A binder for the DUF4440 domain-containing protein from Bacteroidota has to satisfy two kinds of chemistry at once. At the site considered here, helices and strands present aromatic and aliphatic side chains that favor burial, while the neighboring loops carry charged and polar groups that are costly to take out of water.

Target sequence: METEIFNLEKKYWQGMEDHQYETVKNLTHFPCIIAGRNGVQSVDEPSFKKMFESGEGDKIKVLGYLDFISQQPTQETAVTAYIIELLDTKENKSVKCACTSTWIKENDRWLCMLHTETELSSKK

Starting nanobody (VHH) sequence: QLQLVESGGGLVQAGGSMRLSCAASGTIDFFVMGWHRQAPGKQRELVAKISGTSTDYDDSVKGRFTISRDNTKNTVYLQMNSLKVEDTAVYYCAAEWEFYYSSTYWGQGTQVTVSS

Computed backbone of the complex, before any changes:
């Protein structure tokens, strides 16, 4: 049985794939935290909106999810880890990423506060 | 869709200087911005990148090239000094974002030719 948080992760990625700002915004805690190979960032809602609007739809498609793990240390806090496979539609090339997210529940809504992605190396 | 347009390329004598600009159609505040180059018959390679105030350079250009950005103008620069013939390439601006969609946006490129 899939967890509630896994369904929210899928909804978030679907919102990104479909380029649906209101869907993604309503699942995001602001400021949100990005941490990756190039450092850490705290992104407020106006900046997030501008960055979202700079993107384009149909750039990616979600191919699937693997190895989903979640923990809910409190009633208002959840963490996830999983592998996602994405298709870059312009290059017709797939990539797998190991992802983590931290979710916080505010006013009976789960909001993603932190997300990380690490591209997995393809074997040759 | 974020668009990147490079300018400032051209012909320059070895030992000379040149500044490339990359104008973005939208905010670059939270993108990792970079310059890549592709010489004839070679693969595209990273030259320099900037994230916030943090910069990183390919060893072949350290001390000669400087990447910088002006977020209020959505523009990234590459100052190239002490140019060598081997710096001849098409230079591409790139923007990367890593949140629920890791993506790279590319410009069309600007030619830099260094003559001896």
């Amino acid at each position: 049985m899939e967890t509630e948080i896994f369904n929210l992760e899928k909804k978030y990625w679907q919102g990104m794939e479909d380029h649906q700002y209101e869907t993604v915004k309503n699942l995001t805690h602001f400021p949100c935290i990005i941490a990756g190979r190039n450092g850490v960032q705290s992104v407020d809602e106006p900046s997030f909106k501008k960055m979202f609007e700079s993107g384009e739809g149909d750039k990616i498609k979600v191919l699937g999810y693997l190895d989903f793990i979640s923990q809910q240390p409190t009633q208002e806090t959840a963490v996830t880890a999983y592998i996602i496979e994405l298709l870059d539609t312009k290059e017709n090339k797939s990539v797998k990423c190991a992802c983590t997210s931290t979710w916080i529940k505010e006013n009976d809504r789960w909001l993603c506060m932190l997300h990380t992605e690490t591209e997995l190396s393809s074997k040759k | 869709q974020l668009q990147l347009v490079e300018s400032g390329g051209g012909l320059v004598q070895a030992g000379g200087s040149m500044r490339l600009s990359c104008a973005a159609s939208g905010t670059i505040d939270f993108f990792v911005m970079g310059w890549h180059r592709q010489a004839p018959g070679k693969q595209r390679e990273l030259v320099a990148k900037i994230s916030g105030t943090s910069t990183d350079y390919d060893d072949s250009v350290k001390g000669r090239f400087t990447i910088s950005r002006d977020n209020t103008k959505n523009t990234v620069y590459l100052q190239m000094n002490s140019l060598k013939v081997e710096d001849t390439a098409v230079y591409y601006c790139a923007a990367e974002w890593e949140f629920y969609y890791s993506s790279t946006y590319w410009g069309q490129g600007t030619q830099v030719t260094v003559s001896s």

All structures and binding effects described here were computed, and none were measured. Residues are numbered sequentially along each chain, without an antibody scheme. Each variant was built from, and compared with, the best design up to that point, called the current lead. Mutations are always in the binder.

## Ser51 to Asp

Ser51, in CDR2, hydrogen-bonded to the backbone of target Asn38. Mutating it to Asp appeared neutral for predicted binding, so the starting design stayed. Asp51 only grazed target Asn38, Gly39 and Gln41, suggesting that the original hydrogen bond was worth little.

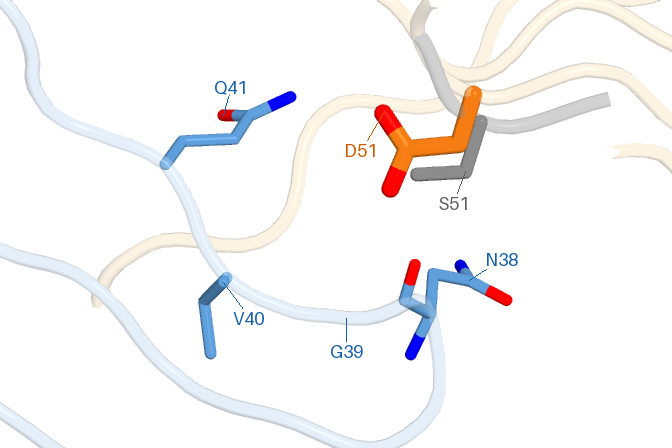
Ser51 to Asp beside target Asn38, Gly39 and Gln41, with the old side chain gray, the new one orange and target residues blue. The close-ups each come from a single predicted structure, whose polar contacts are dashed; some don't hold up in repeat predictions, and the text doesn't count them.

## Phe30 to Leu, Ser103 to Phe

Phe30, in CDR1, lay against target Gln41, Val43, Ser47 and Met51, while Ser103, in CDR3, brushed target Lys59. With Leu and Phe in their respective places, predicted affinity was similar, and neither was kept. Leu30 preserved most of the ring's contacts, and Phe103 hardly reached target Gly55 and Asp58.

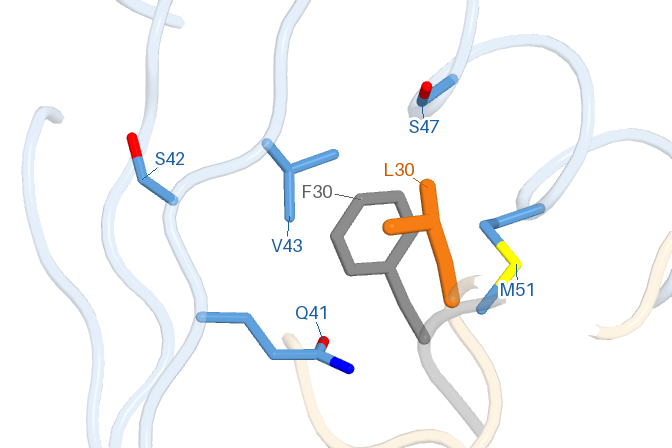
Phe30 to Leu near target Gln41, Val43, Ser47 and Met51.

## Phe30 to Ile, Ser103 to Asp

Changing the same two residues to Ile and Asp left the binder about equally potent in the model, and the lead stood. Asp103 formed a salt bridge with target Lys59, while Ile30 packed only against Ser47 and Met51 of the target. A gain and a loss may have cancelled.

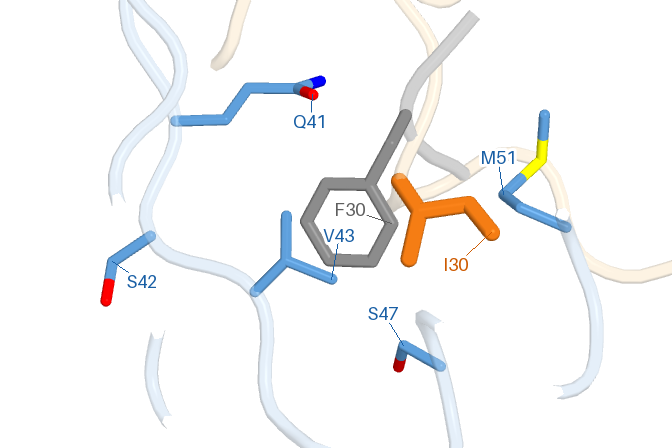
Phe30 to Ile near target Val43, Ser47 and Met51.

## Ser51 to Phe

This mutation traded the hydroxyl that bonded to target Asn38 for an aromatic ring. In silico it looked like an upgrade, and it became the current lead. Phe51 rested on target Gly39 and Gln41. Glycine leaves a strand's backbone exposed, and covering that surface with a flat ring probably outweighed the lost hydrogen bond.

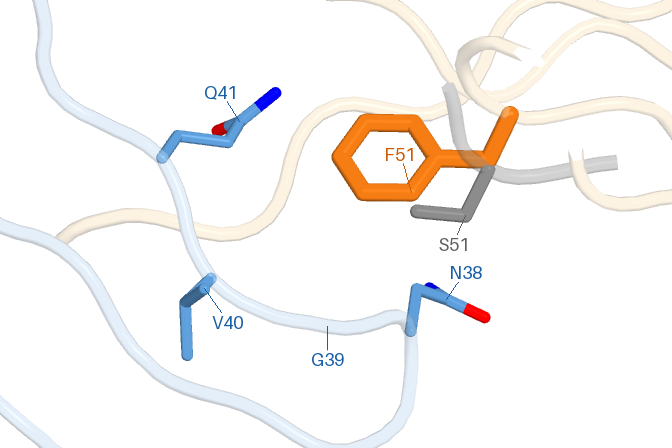
Ser51 to Phe alongside target Asn38, Gly39, Val40 and Gln41.

## Phe99 to Ile

Phe99, in CDR3, sat among target Tyr12, Ile34, Phe48 and His115. Ile appeared to leave computed binding unchanged and was not adopted. It touched target Ile34, His115 and Glu117, while binder Glu98 exchanged its salt bridge with target Arg37 for a hydrogen bond to the Gly36 backbone. A smaller hydrophobic side chain apparently sufficed.

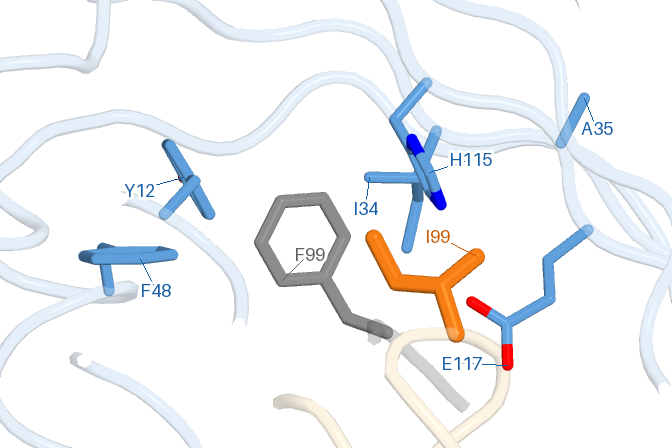
Phe99 to Ile among target Tyr12, Ile34, Phe48 and His115.

## Phe51 to Ile, Phe99 to Glu

This variant replaced the ring over target Gly39 with Ile and the ring beside target Ile34 with Glu. Predicted affinity was far lower, and it was dropped. The complex could not be modelled reliably. Since position 99 had tolerated Ile, placing a charge in its hydrophobic surroundings is a plausible cause, though Ile51 may share the blame.

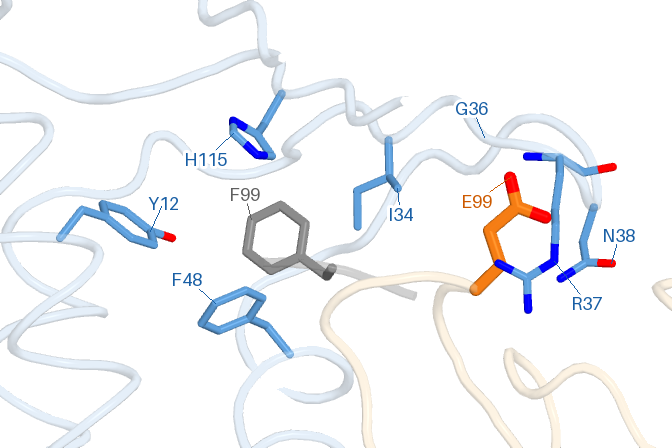
Phe99 to Glu, laid onto the earlier design's pose, with target Tyr12, Ile34, Phe48 and His115.

## Trp97 to Phe

In the current lead, Trp97 of CDR3 leaned on target Ile34 and Met51. Phe was predicted to make an equally potent binder, so Trp stayed. The smaller ring reached the same residues, which suggests that the extra bulk of the indole added little.

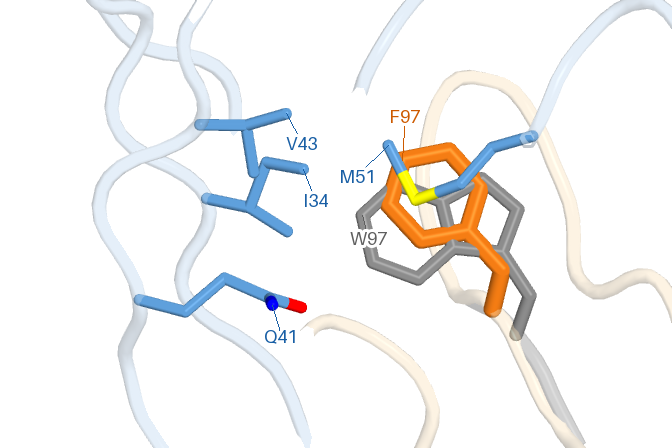
Trp97 to Phe next to target Ile34, Gln41 and Met51.

## Phe31 to Gln, Tyr100 to Ser

Phe31, in CDR1, touched target Met51. Tyr100, in CDR3, nestled among target Tyr12, Trp13, Met16 and His115, hydrogen-bonding to Glu9, His115 and, through its backbone, Glu117. The double mutation looked like a severe downgrade in silico and was discarded. No dependable pose emerged. Emptying the space around Tyr100 seems the likelier cause, but the mutations were not separated.

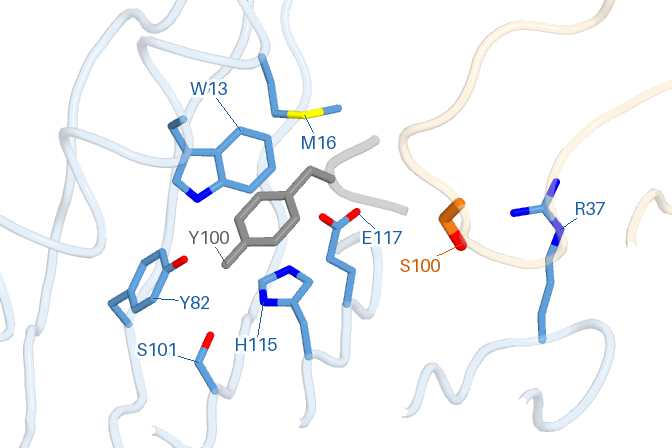
Tyr100 to Ser, superimposed on the earlier design's pose, with target Trp13, Met16, His115 and Glu117.

## Phe51 to Tyr

Adding a hydroxyl to the ring covering target Gly39 and Gln41 appeared neutral for predicted binding, and Phe remained. Tyr51 also reached target Asn38 and Val40 and hydrogen-bonded to Gln41. That bond may only have repaid the cost of taking the hydroxyl away from water.

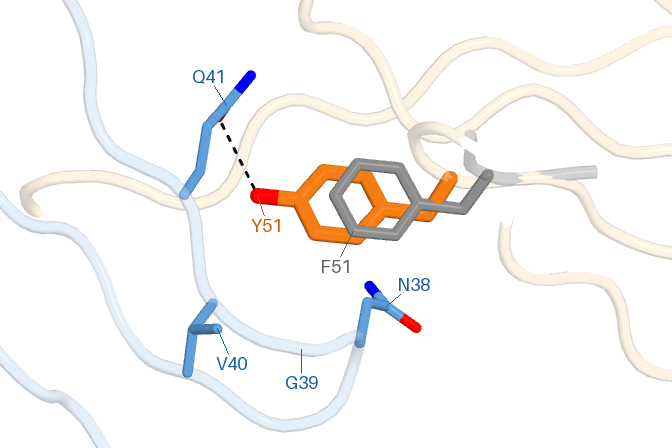
Phe51 to Tyr beside target Asn38, Gly39, Val40 and Gln41.

## Ser103 to Pro

Ser103 rested against target Lys59 alone. With Pro there, predicted affinity was higher, and the variant became the current lead. Pro103 contacted target Lys59, Ile60, Asp88 and Lys90, while binder Trp97 and Glu98 gained hydrogen bonds to target Gln41 and Asn38, respectively. Proline restricts backbone rotation, so it may have steadied CDR3 in a shape that suited the site.

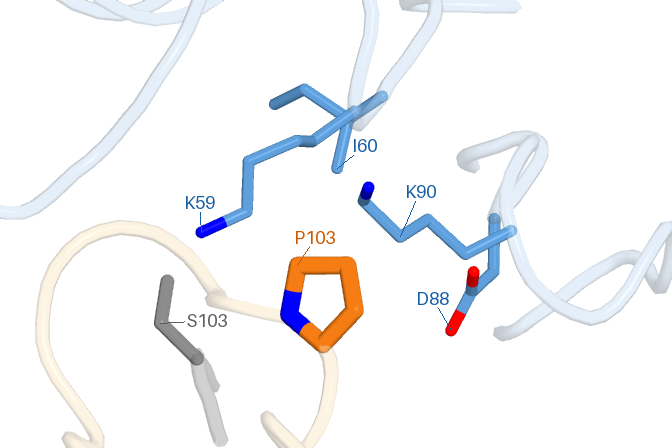
Ser103 to Pro among target Lys59, Ile60, Asp88 and Lys90.

## Phe30 to Tyr, Tyr101 to Arg

Phe30 still occupied the patch around target Val43 and Met51. Tyr101, in CDR3, lay against target Trp13, Ile60, Leu86 and Val95 and hydrogen-bonded to Asp88. Together, the mutations were predicted to make the binder less potent, and they were set aside.

Tyr30 kept the old contacts. Arg101 gained a salt bridge with target Glu119 but lost Val95 and Asp88, hinting that the charge pair was a poor substitute for the aromatic fit.

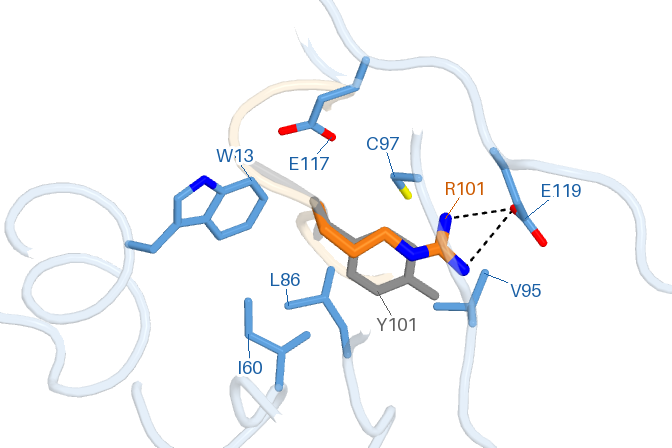
Tyr101 to Arg with target Trp13, Ile60, Leu86, Val95 and Glu119.

## Phe31 to Tyr

Phe31 now touched target Met51 and Ser54. Checked in silico, Tyr looked like a wash and was not carried forward. It stayed against Met51 and turned the Ser54 contact into a hydrogen bond, apparently an even trade.

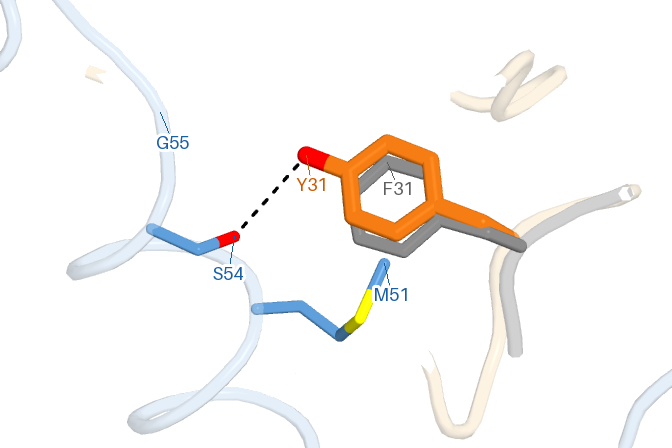
Phe31 to Tyr near target Met51, Ser54 and Gly55.

## Val32 to Ala, Trp97 to Arg

Val32, in CDR1, touched target Asn38. Trp97 sat against target Ile34, Phe48 and Met51 and hydrogen-bonded to Gln41. The two mutations appeared to boost predicted binding greatly, and both entered the current lead.

Ala32 still touched Asn38. Arg97 formed a salt bridge with target Asp58 and a hydrogen bond to the Met51 backbone. Binder Gln1 gained hydrogen bonds to target Gly57 and Asp58, while binder Phe30 lost its backbone bond to target Gln41. Arginine's long, positive side chain plausibly suited this acidic loop, although Ala32 may have allowed the interface to resettle. Neither mutation was tried alone.

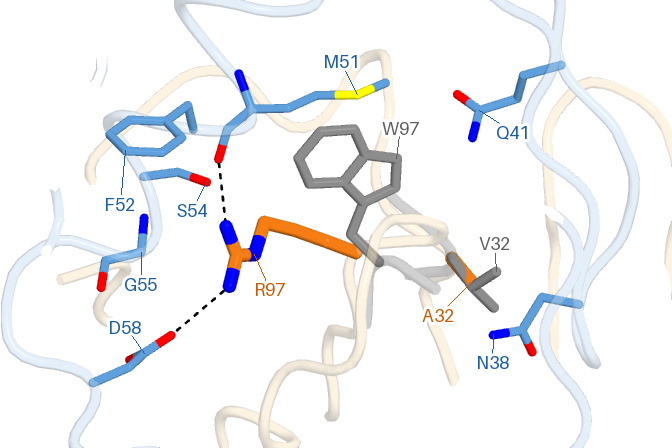
Trp97 to Arg and Val32 to Ala with target Asn38, Gln41, Met51 and Asp58.

## Tyr101 to Asp, Tyr105 to Asn

Tyr101 covered the hydrophobic patch around target Ile60 and Leu86. Tyr105, also in CDR3, hydrogen-bonded to target Asp58 and the Ser54 backbone. With both replaced, predicted affinity was far lower, and the lead was retained. There was no trustworthy pose to inspect, but short polar side chains would probably neither cover that patch nor reach those partners.

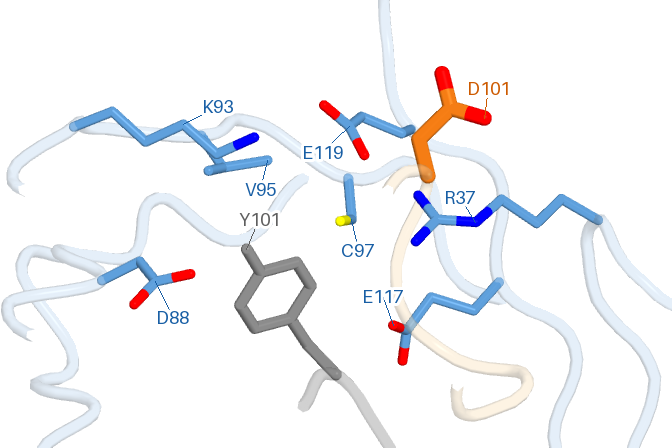
Tyr101 to Asp, placed on the earlier design's pose, with target Asp88, Val95, Glu117 and Glu119.

## Tyr100 to Lys

Tyr100 was surrounded by target Tyr12, Trp13, Met16 and His115. Lys was expected to render the binder less potent and was not kept. It touched the same residues, so the difference may lie in how well it fitted: a flexible, charged chain fills an aromatic pocket less snugly than a ring. Binder Gln1 and Arg97 also lost hydrogen bonds.

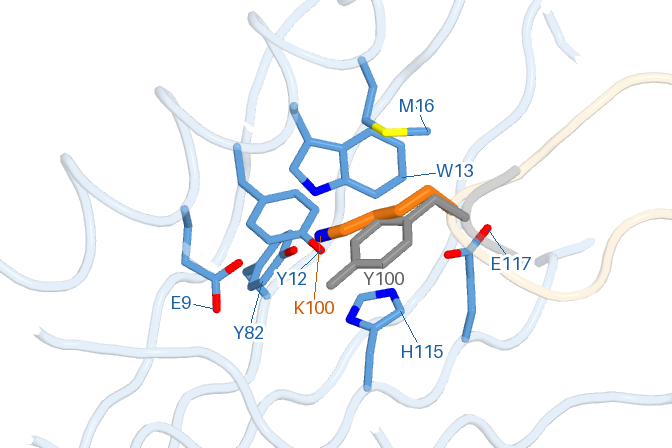
Tyr100 to Lys among target Tyr12, Trp13, Met16 and His115.

## Pro103 to Ser

Pro103 by now rested on target Asp58. Returning it to Ser looked like a downgrade in silico, so Pro stayed. Ser103 hydrogen-bonded to target Asp88 and touched Lys90, but binder Gln1 lost its bonds to target Gly57 and Asp58. The result fits the idea that proline helped through loop shape.

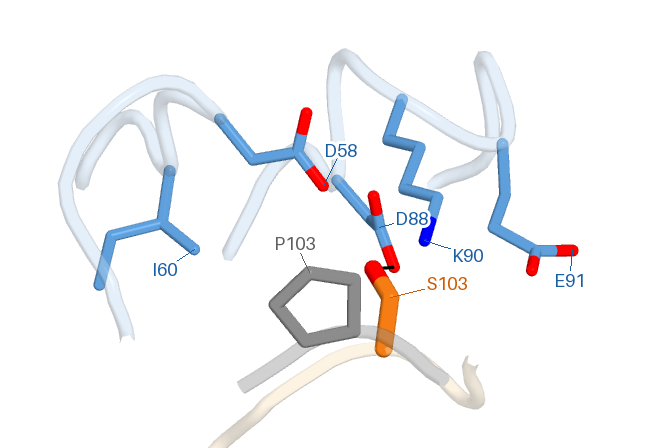
Pro103 to Ser near target Asp58, Asp88 and Lys90.

## Phe30 to Leu

In the current lead, Phe30 lay along target Lys50, Met51 and Ser54. Leu appeared to compromise predicted binding and was rejected. It settled against target Val43, Ser47 and Met51, and binder Gln1 and Arg97 lost hydrogen bonds. Leu had been tolerated earlier alongside Ser103 to Phe, so the ring may have mattered more once its contacts had moved along the helix.

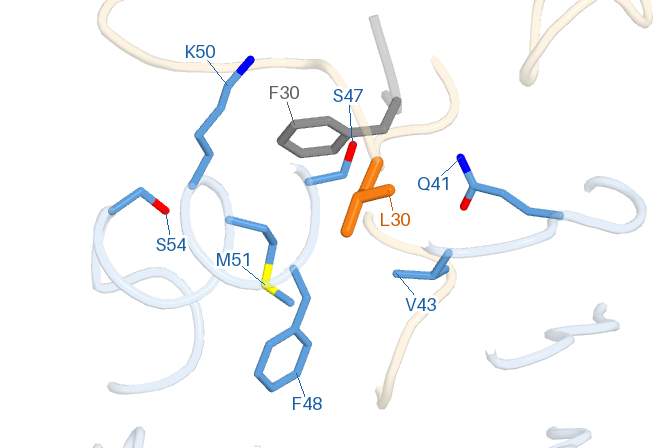
Phe30 to Leu with target Val43, Ser47, Lys50, Met51 and Ser54.

## Tyr100 to Ser, Pro103 to Asn

This variant removed both the ring beside target Trp13 and the proline against target Asp58. Its predicted affinity was far lower, and the lead held. Ser100 left the pocket and hydrogen-bonded to target Glu119, Asn103 merely skimmed target Gly57 and Asp58, and binder Arg97 found new partners. Losing an anchor and a backbone restraint together probably rearranged CDR3.

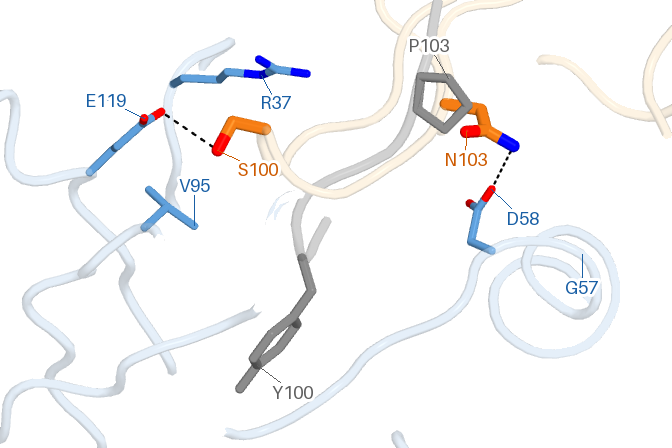
Tyr100 to Ser and Pro103 to Asn, with the old binder laid onto the new pose, near target Arg37, Gly57, Asp58 and Glu119.

## Phe51 to Trp, Tyr105 to Trp

Phe51 covered target Asn38, Gly39 and Gln41, and Tyr105 bonded to target Ser54 and Asp58. Trp at both positions made the modelled binder less potent, and neither was adopted. Trp51 made only glancing contact with Asn38 and Gly39, while Trp105 leaned on target Asp58 and Lys90 without the former hydrogen bonds. Excess bulk or the missing hydroxyl could each explain the loss.

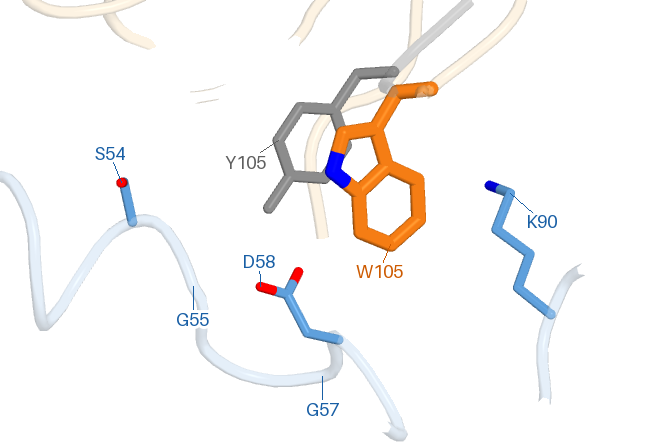
Tyr105 to Trp beside target Ser54, Asp58 and Lys90.

## The final design

The best design was the variant that added Val32 to Ala and Trp97 to Arg on top of Ser51 to Phe and Ser103 to Pro. Its predicted binding was far better than that of the start, and its interface was modelled with moderate confidence.

Final sequence: QLQLVESGGGLVQAGGSMRLSCAASGTIDFFAMGWHRQAPGKQRELVAKIFGTSTDYDDSVKGRFTISRDNTKNTVYLQMNSLKVEDTAVYYCAAEREFYYSPTYWGQGTQVTVSS

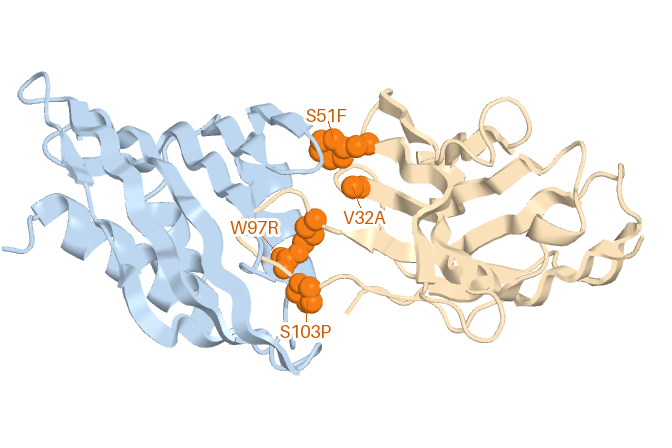
The final complex, with the target pale blue, the binder pale orange and side chains that differ from the start as orange spheres.

## What this target wants

The predictions favor a hydrophobic core supplied by CDR3. Binder Phe99 sits by target Ile34 and Phe48, Tyr100 among target Tyr12, Trp13, Met16 and His115, and Tyr101 over target Ile60, Leu86 and Val95. Position 99 accepted Ile in an earlier lead, whereas every variant that replaced either tyrosine fared worse.

Around that core, they favor Pro at binder position 103, Phe or Tyr at 51 over target Gly39, and, in the final arrangement, Phe at 30 along the helix bearing target Met51. Target Asp58 appears to want polar partners: binder Arg97, which arrived together with Ala32, and the hydroxyl of binder Tyr105.

They argue against charged or small polar side chains at binder positions 99 to 101, and against enlarging 51 and 105 together to Trp, though much of that evidence comes from paired mutations. Adding a hydroxyl to a ring that already fitted, at 31 or 51, brought a new hydrogen bond but no predicted gain.